The target is a YcgL domain-containing protein from Pseudomonadota.

Target sequence: MKCAVYRSNKKEGAYVYCADGFRLSELPDELQVMLGACEMVMNLQLDEHQKLGREDIQKVRQNLKQQGYHLQMPAKESIGVIEFN

Starting nanobody (VHH), numbered sequentially along the chain: QVQLQESGGGLVQAGGSLRLSCAASGSVSSIYEMTWYRQAPGKQREWVATMLAAGTLLYASSVEGRFTLSRDNAKNTVYLQMNSLKPEDTAVYYCNLYQRRRDYWGQGTQVTVSS

Every structure and outcome here comes from computational prediction, and none from an experiment.

## Candidate 1: A54D

Binder Ala54, in CDR2, rests against target Tyr15 and Gln72. What does A54D do by putting a carboxylate there?

The change is predicted to be neutral, so the starting design remains the parent sequence. Asp54 forms a salt bridge with target Arg54 and a hydrogen bond to Gln72, but leaves Tyr15. The polar gains may only just repay the lost packing and the cost of desolvating a charge.

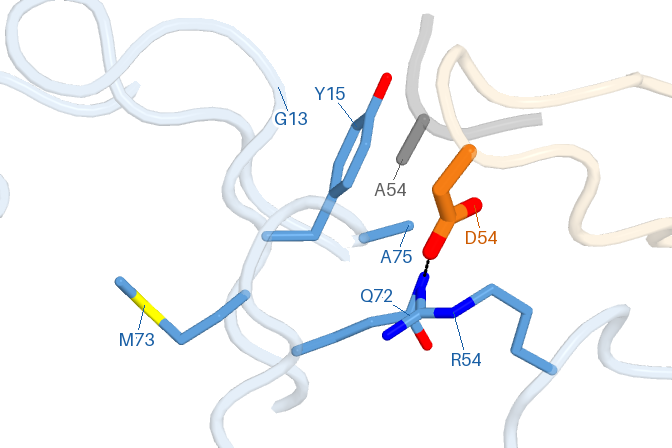
A54D near target Tyr15, Arg54 and Gln72, with the old side chain gray, the new one orange and target residues blue. The close-ups each come from a single predicted structure, whose polar contacts are dashed; a bond that most other predictions lack is treated as absent in the text.

## Candidate 2: T56S

In CDR2, binder Thr56 touches target Leu52 and hydrogen-bonds to Gln72. Does removing its methyl group through T56S matter?

Predicted affinity is about the same, and the change is set aside. Ser56 keeps both contacts and adds hydrogen bonds to target Tyr17 and the Leu52 backbone. These may simply replace bonds to water, for little net gain.

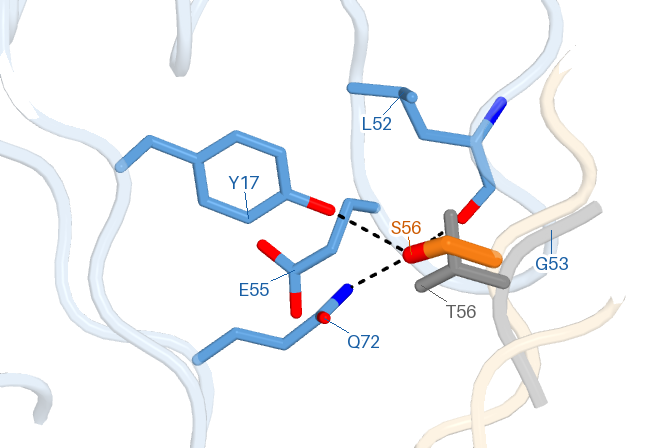
T56S beside target Tyr17, Leu52 and Gln72.

## Candidate 3: T56S/L58F

Binder Leu58, also in CDR2, lies on target Met42 and Leu44, while Thr56 meets target Leu52 and Gln72. How does T56S/L58F fare?

It scores above the parent sequence and replaces it. Ser56 bonds as in candidate 2, and Phe58 reaches target Tyr17 and Leu52 as well as Met42 and Leu44. Since T56S alone is neutral, the gain probably comes from the ring covering more of this hydrophobic patch, though it may need the serine beside it.

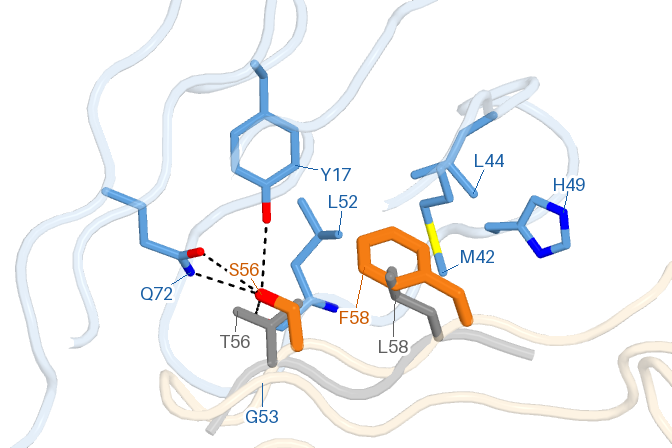
T56S/L58F among target Tyr17, Met42, Leu44, Leu52 and Gln72.

## Candidate 4: Y59F

Binder Tyr59 in CDR2 has no consistent contact with the target. What follows when Y59F removes its hydroxyl?

Computed binding is essentially unchanged, and Tyr59 stays. Phe59 only grazes target Gln50, which suggests that this side chain contributes little to the interface.

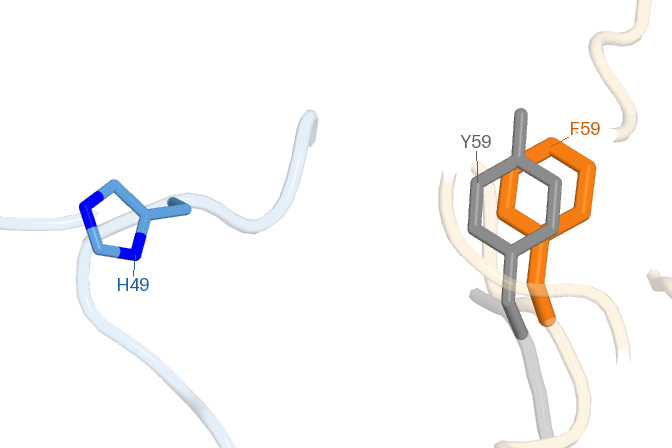
Y59F with target His49.

## Candidate 5: E33Q/G55M

In CDR1, binder Glu33 forms a salt bridge with target Arg7 and both touches and hydrogen-bonds to Tyr15. Binder Gly55, in CDR2, brushes target Leu52 and Gly53. What is the effect of E33Q/G55M?

The pair is predicted to be strongly deleterious and is dropped. No reliable bound arrangement emerges, so the new contacts are unknown. Losing the charge that pairs with Arg7 could be responsible, as could crowding from methionine where there was no side chain.

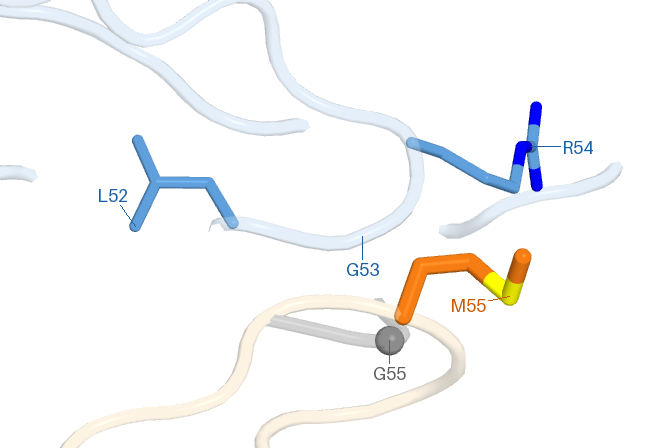
G55M next to target Leu52, Gly53 and Arg54.

## Candidate 6: F58W

Binder Phe58 sits among target Tyr17, Met42, Leu44 and Leu52. How does this patch respond to the larger ring of F58W?

Predicted affinity is lower, so Phe58 is retained. Trp58 hydrogen-bonds to target Tyr17 and reaches Leu46, but gives up Met42. The indole may fit the patch less well than a phenyl ring, despite its extra bond.

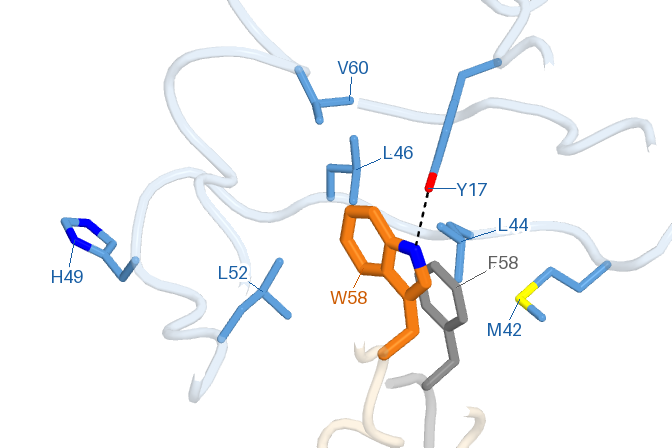
F58W among target Tyr17, Met42, Leu44, Leu46 and Leu52.

## Candidate 7: S30Y/Y98E

Binder Ser30 in CDR1 has no stable target partner, while Tyr98 in CDR3 leans on target Arg7 and hydrogen-bonds to Glu39. What happens with S30Y/Y98E?

Computed binding goes down sharply, and neither change is kept. The binder cannot be placed with confidence. Glu98 would remove the ring from Arg7 and bring a like charge toward Glu39, a plausible cause, although the bulk of Tyr30 cannot be excluded.

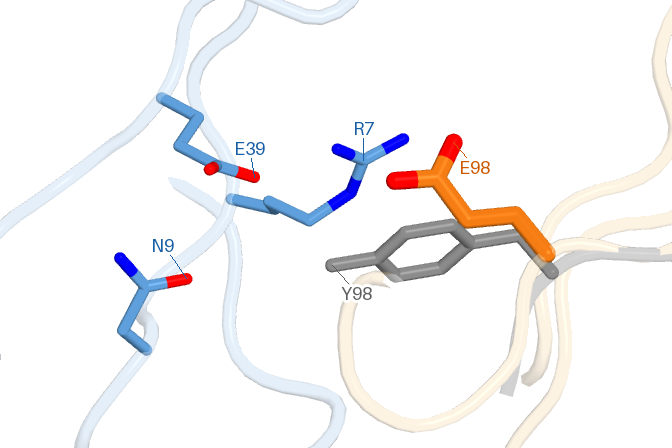
Y98E, overlaid on the earlier design's pose, near target Arg7, Asn9 and Glu39.

## Candidate 8: G55S/F58Y

Binder Gly55 lightly touches target Leu52 and Gly53, and binder Phe58 covers the patch around target Met42. What comes of adding a hydroxyl at each site with G55S/F58Y?

This candidate scores below the parent sequence and is discarded. Ser55 hydrogen-bonds to target Arg54, and Tyr58 to target Tyr17. However, the binder shifts, the ring leaves target Leu52, and binder Ala54 loses target Gln72. Either change might be disturbing the packing.

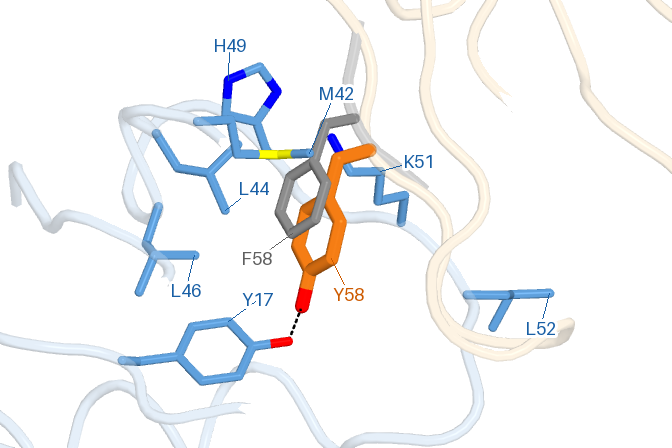
F58Y with target Tyr17, Met42, Leu44 and Leu52.

## Candidate 9: A54V

Binder Ala54 still contacts target Tyr15 and Gln72. What does a branched hydrophobic side chain do here, through A54V?

The change is expected to hurt and is not adopted. Val54 keeps both contacts and adds target Pro74, so the contacts do not explain the loss. Branching close to the backbone may suit this loop poorly.

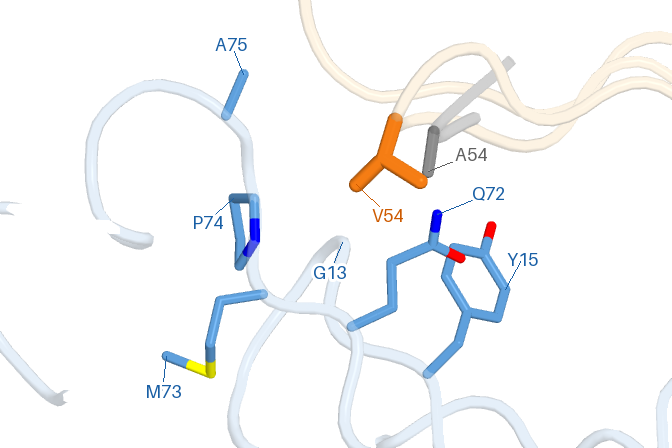
A54V beside target Tyr15, Gln72 and Pro74.

## Candidate 10: A54D

The parent sequence now carries Ser56 and Phe58, with Ala54 against target Tyr15 and Gln72. How does A54D fare in this setting?

Here it is predicted to be beneficial, and it joins the parent sequence. Asp54 lies against target Arg54 and Gln72 and hydrogen-bonds to the latter, while binder Ser56 trades its bond to Gln72 for one to the target Gly53 backbone. This sharing out of partners may explain why a change that was neutral in candidate 1 now helps.

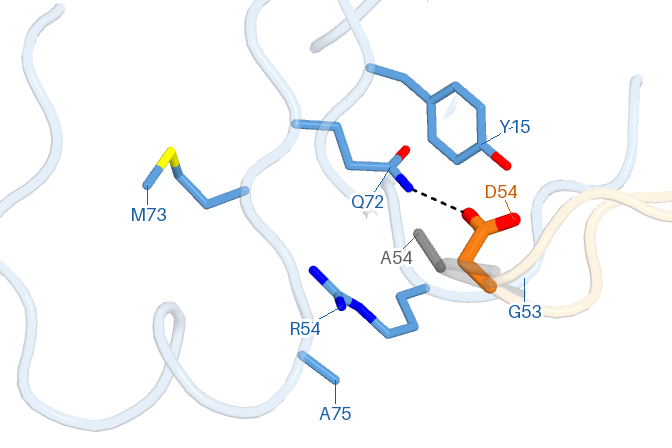
A54D near target Gly53, Arg54 and Gln72.

## Candidate 11: I31K

Binder Ile31, in CDR1, rests on target Glu12. What happens when I31K places a positive charge by this acid?

Predicted affinity is much lower, and Ile31 stays. Lys31 touches Glu12 without forming a salt bridge, and binder Arg101 gains a hydrogen bond to the target Asn9 backbone. These contacts leave the large drop unexplained, but they show that neighboring opposite charges need not pair.

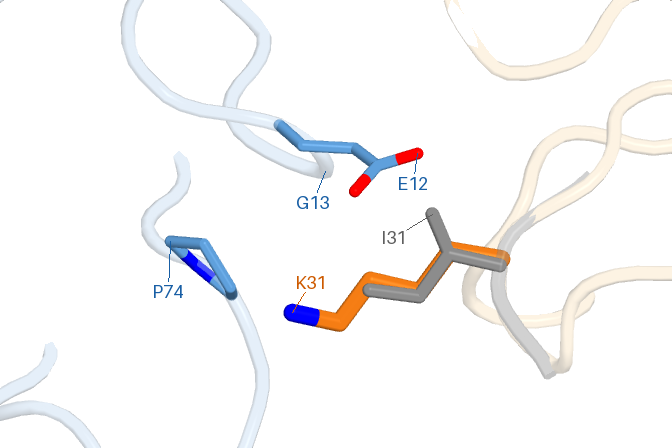
I31K with target Glu12, Gly13 and Pro74.

## Candidate 12: L52M/R101Y

The binder's own Leu52, in CDR2, contacts target Tyr15, and its Arg101, in CDR3, contacts target Asn9. How does L52M/R101Y compare?

It scores far below the parent sequence, which stands. Met52 adds target Val5 and Met42 to its contacts, while Tyr101 touches target Asn9 and Glu12 and hydrogen-bonds to the Lys10 and Glu12 backbones. The richer contacts do not account for the result, and neither change can be singled out.

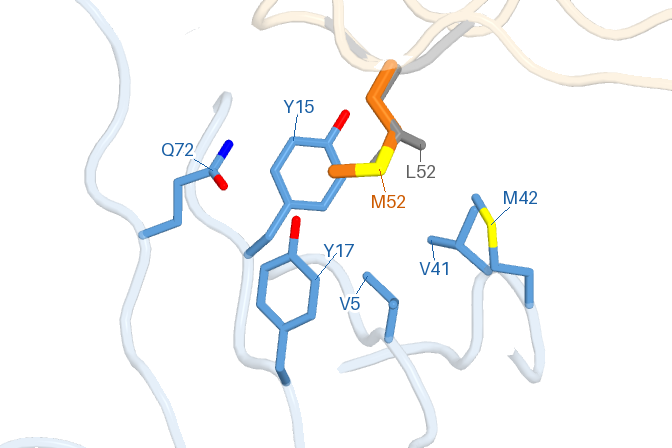
L52M among target Val5, Tyr15 and Met42.

## Candidate 13: T50R/D103N

Binder Thr50 in CDR2 touches target Met42, while Asp103 in CDR3 makes no lasting target contact. What does T50R/D103N do?

Computed binding goes up, and both changes are carried forward. Arg50 lies along target Val41 and Met42 and hydrogen-bonds to the Val41 backbone. The binder repositions, with its Glu33 gaining packing and its Tyr98 a hydrogen bond, both with target Arg7. Arginine's long reach to the strand is a plausible cause, since Asn103 has no regular partner, but the two changes are not tested separately.

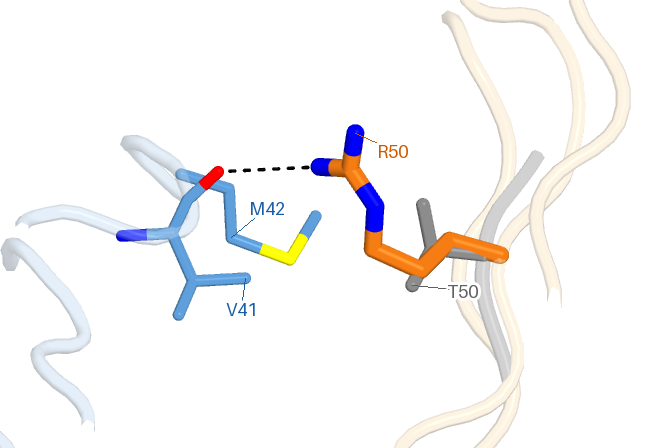
T50R beside target Val41 and Met42.

## Candidate 14: D54N/S56I

Binder Asp54 hydrogen-bonds to target Gln72, and binder Ser56 touches target Leu52 and bonds to the Gly53 backbone. What is the result of D54N/S56I?

The pair is expected to hurt badly and is rejected. Asn54 keeps the Gln72 bond and touches target Tyr15, but Ile56 retains only the Leu52 contact. The binder moves, its Leu57 and Phe58 lose their contacts with target Gln50, and its Tyr98 loses the bond to target Arg7. Bulk in place of a small hydroxyl may displace the loop, though the lost charge could also matter.

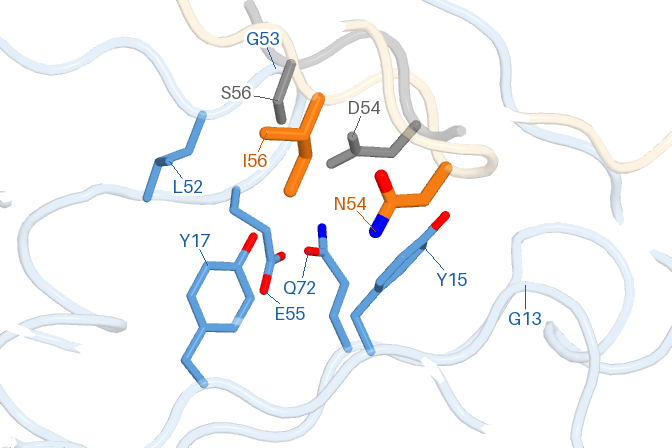
D54N/S56I near target Tyr15, Leu52, Gly53 and Gln72.

## Candidate 15: E33Y/F58R

Binder Glu33 engages target Arg7 and Tyr15, and binder Phe58 now lies against target Met42, Leu44, Gln50 and Leu52. Where does E33Y/F58R leave the design?

Predicted affinity falls steeply, so the parent sequence is unchanged. The modelled complex is too uncertain to assign contacts. One change removes a salt bridge and the other brings charge to a hydrophobic patch, and either might be enough.

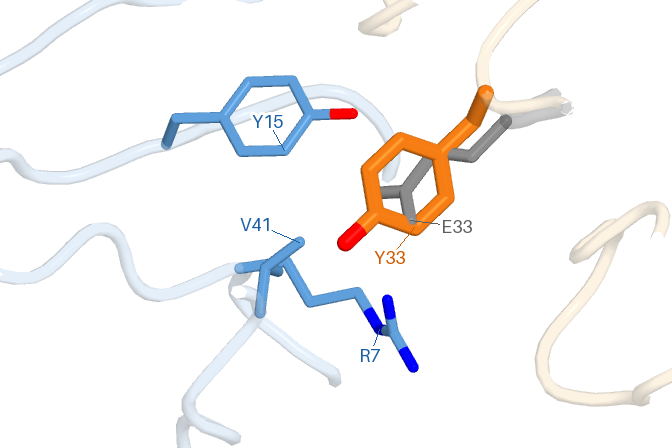
E33Y, superimposed on the earlier design's pose, with target Arg7, Tyr15 and Val41.

## Candidate 16: S56R/R101S

Binder Ser56 sits against target Leu52 and Gly53, and binder Arg101 against target Asn9. What if S56R/R101S exchanges the two side chains?

The exchange is predicted to be highly deleterious and is not kept. Arg56 forms a salt bridge with target Asp56 and hydrogen bonds to Tyr17 and Gln72, while Ser101 finds no steady partner. The binder shifts, losing its Asp54 bond to Gln72 and its Leu57 and Phe58 contacts with target Gln50. Making room for arginine may cost more than its bonds return, and releasing Asn9 may contribute.

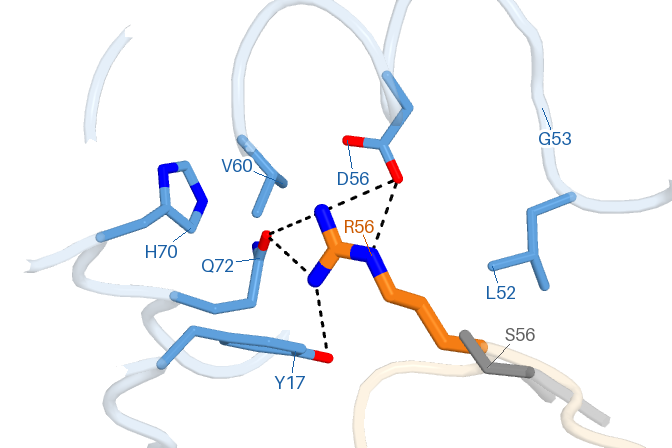
S56R among target Tyr17, Asp56 and Gln72.

## Candidate 17: R50D/L52P

Binder Arg50 contacts target Val41 and Met42, and binder Leu52 rests on target Tyr15. What does R50D/L52P bring?

This candidate scores far below the parent sequence and is dropped, with no trustworthy placement on the target. Aspartate lacks arginine's reach and hydrogen-bond donors, and proline could distort CDR2, so both are possible causes.

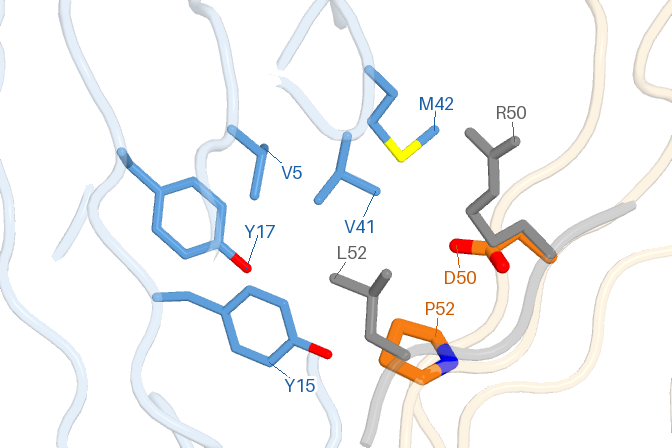
R50D/L52P, laid over the earlier design's pose, near target Tyr15, Val41 and Met42.

## What the predictions favor

The best design is candidate 13, which carries T50R/A54D/T56S/L58F/D103N. It scores far above the starting nanobody, and its interface is predicted with moderate confidence.

Final sequence: QVQLQESGGGLVQAGGSLRLSCAASGSVSSIYEMTWYRQAPGKQREWVARMLADGSLFYASSVEGRFTLSRDNAKNTVYLQMNSLKPEDTAVYYCNLYQRRRNYWGQGTQVTVSS

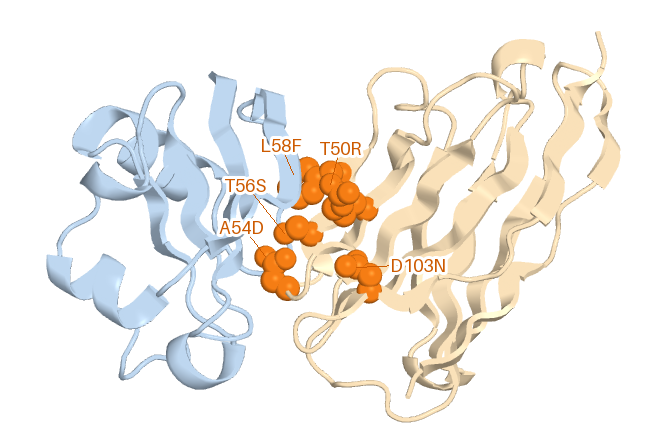
The whole final complex, with the target pale blue, the binder pale orange and side chains that differ from the start as orange spheres.

The predictions favor an interface carried largely by CDR2. Binder position 58 does best with phenylalanine on the hydrophobic patch of target Met42, Leu44 and Leu52, while framework Trp47 also covers Met42. Arginine at binder position 50, tested only alongside Asn103, reaches the target Val41 backbone. With Phe58 present, aspartate at 54 and a small serine at 56 suit target Gln72 and Gly53, and the binder's Leu57 backbone bonds to target Gln50.

The best design also keeps its original partners for target Arg7 and Tyr15: acidic Glu33 for both, aromatic Tyr98 for Arg7, and nonpolar Leu52 and Ala53 for Tyr15. Binder Ile31 and Arg101 meet the target loop at Glu12 and Asn9. Of these binder residues, only Ile31 is tested by a single change.

The predictions argue directly against lysine at binder position 31, valine at 54 and tryptophan at 58. Less certainly, because the evidence comes from paired changes, they disfavor replacing Glu33, Leu52, Tyr98 or Arg101, enlarging Gly55, and putting an acid at 50, a bulky residue at 56 or a polar group at 58. Extra contacts alone are a poor guide on this target, and a neutral change can be worth trying again once its neighbors differ.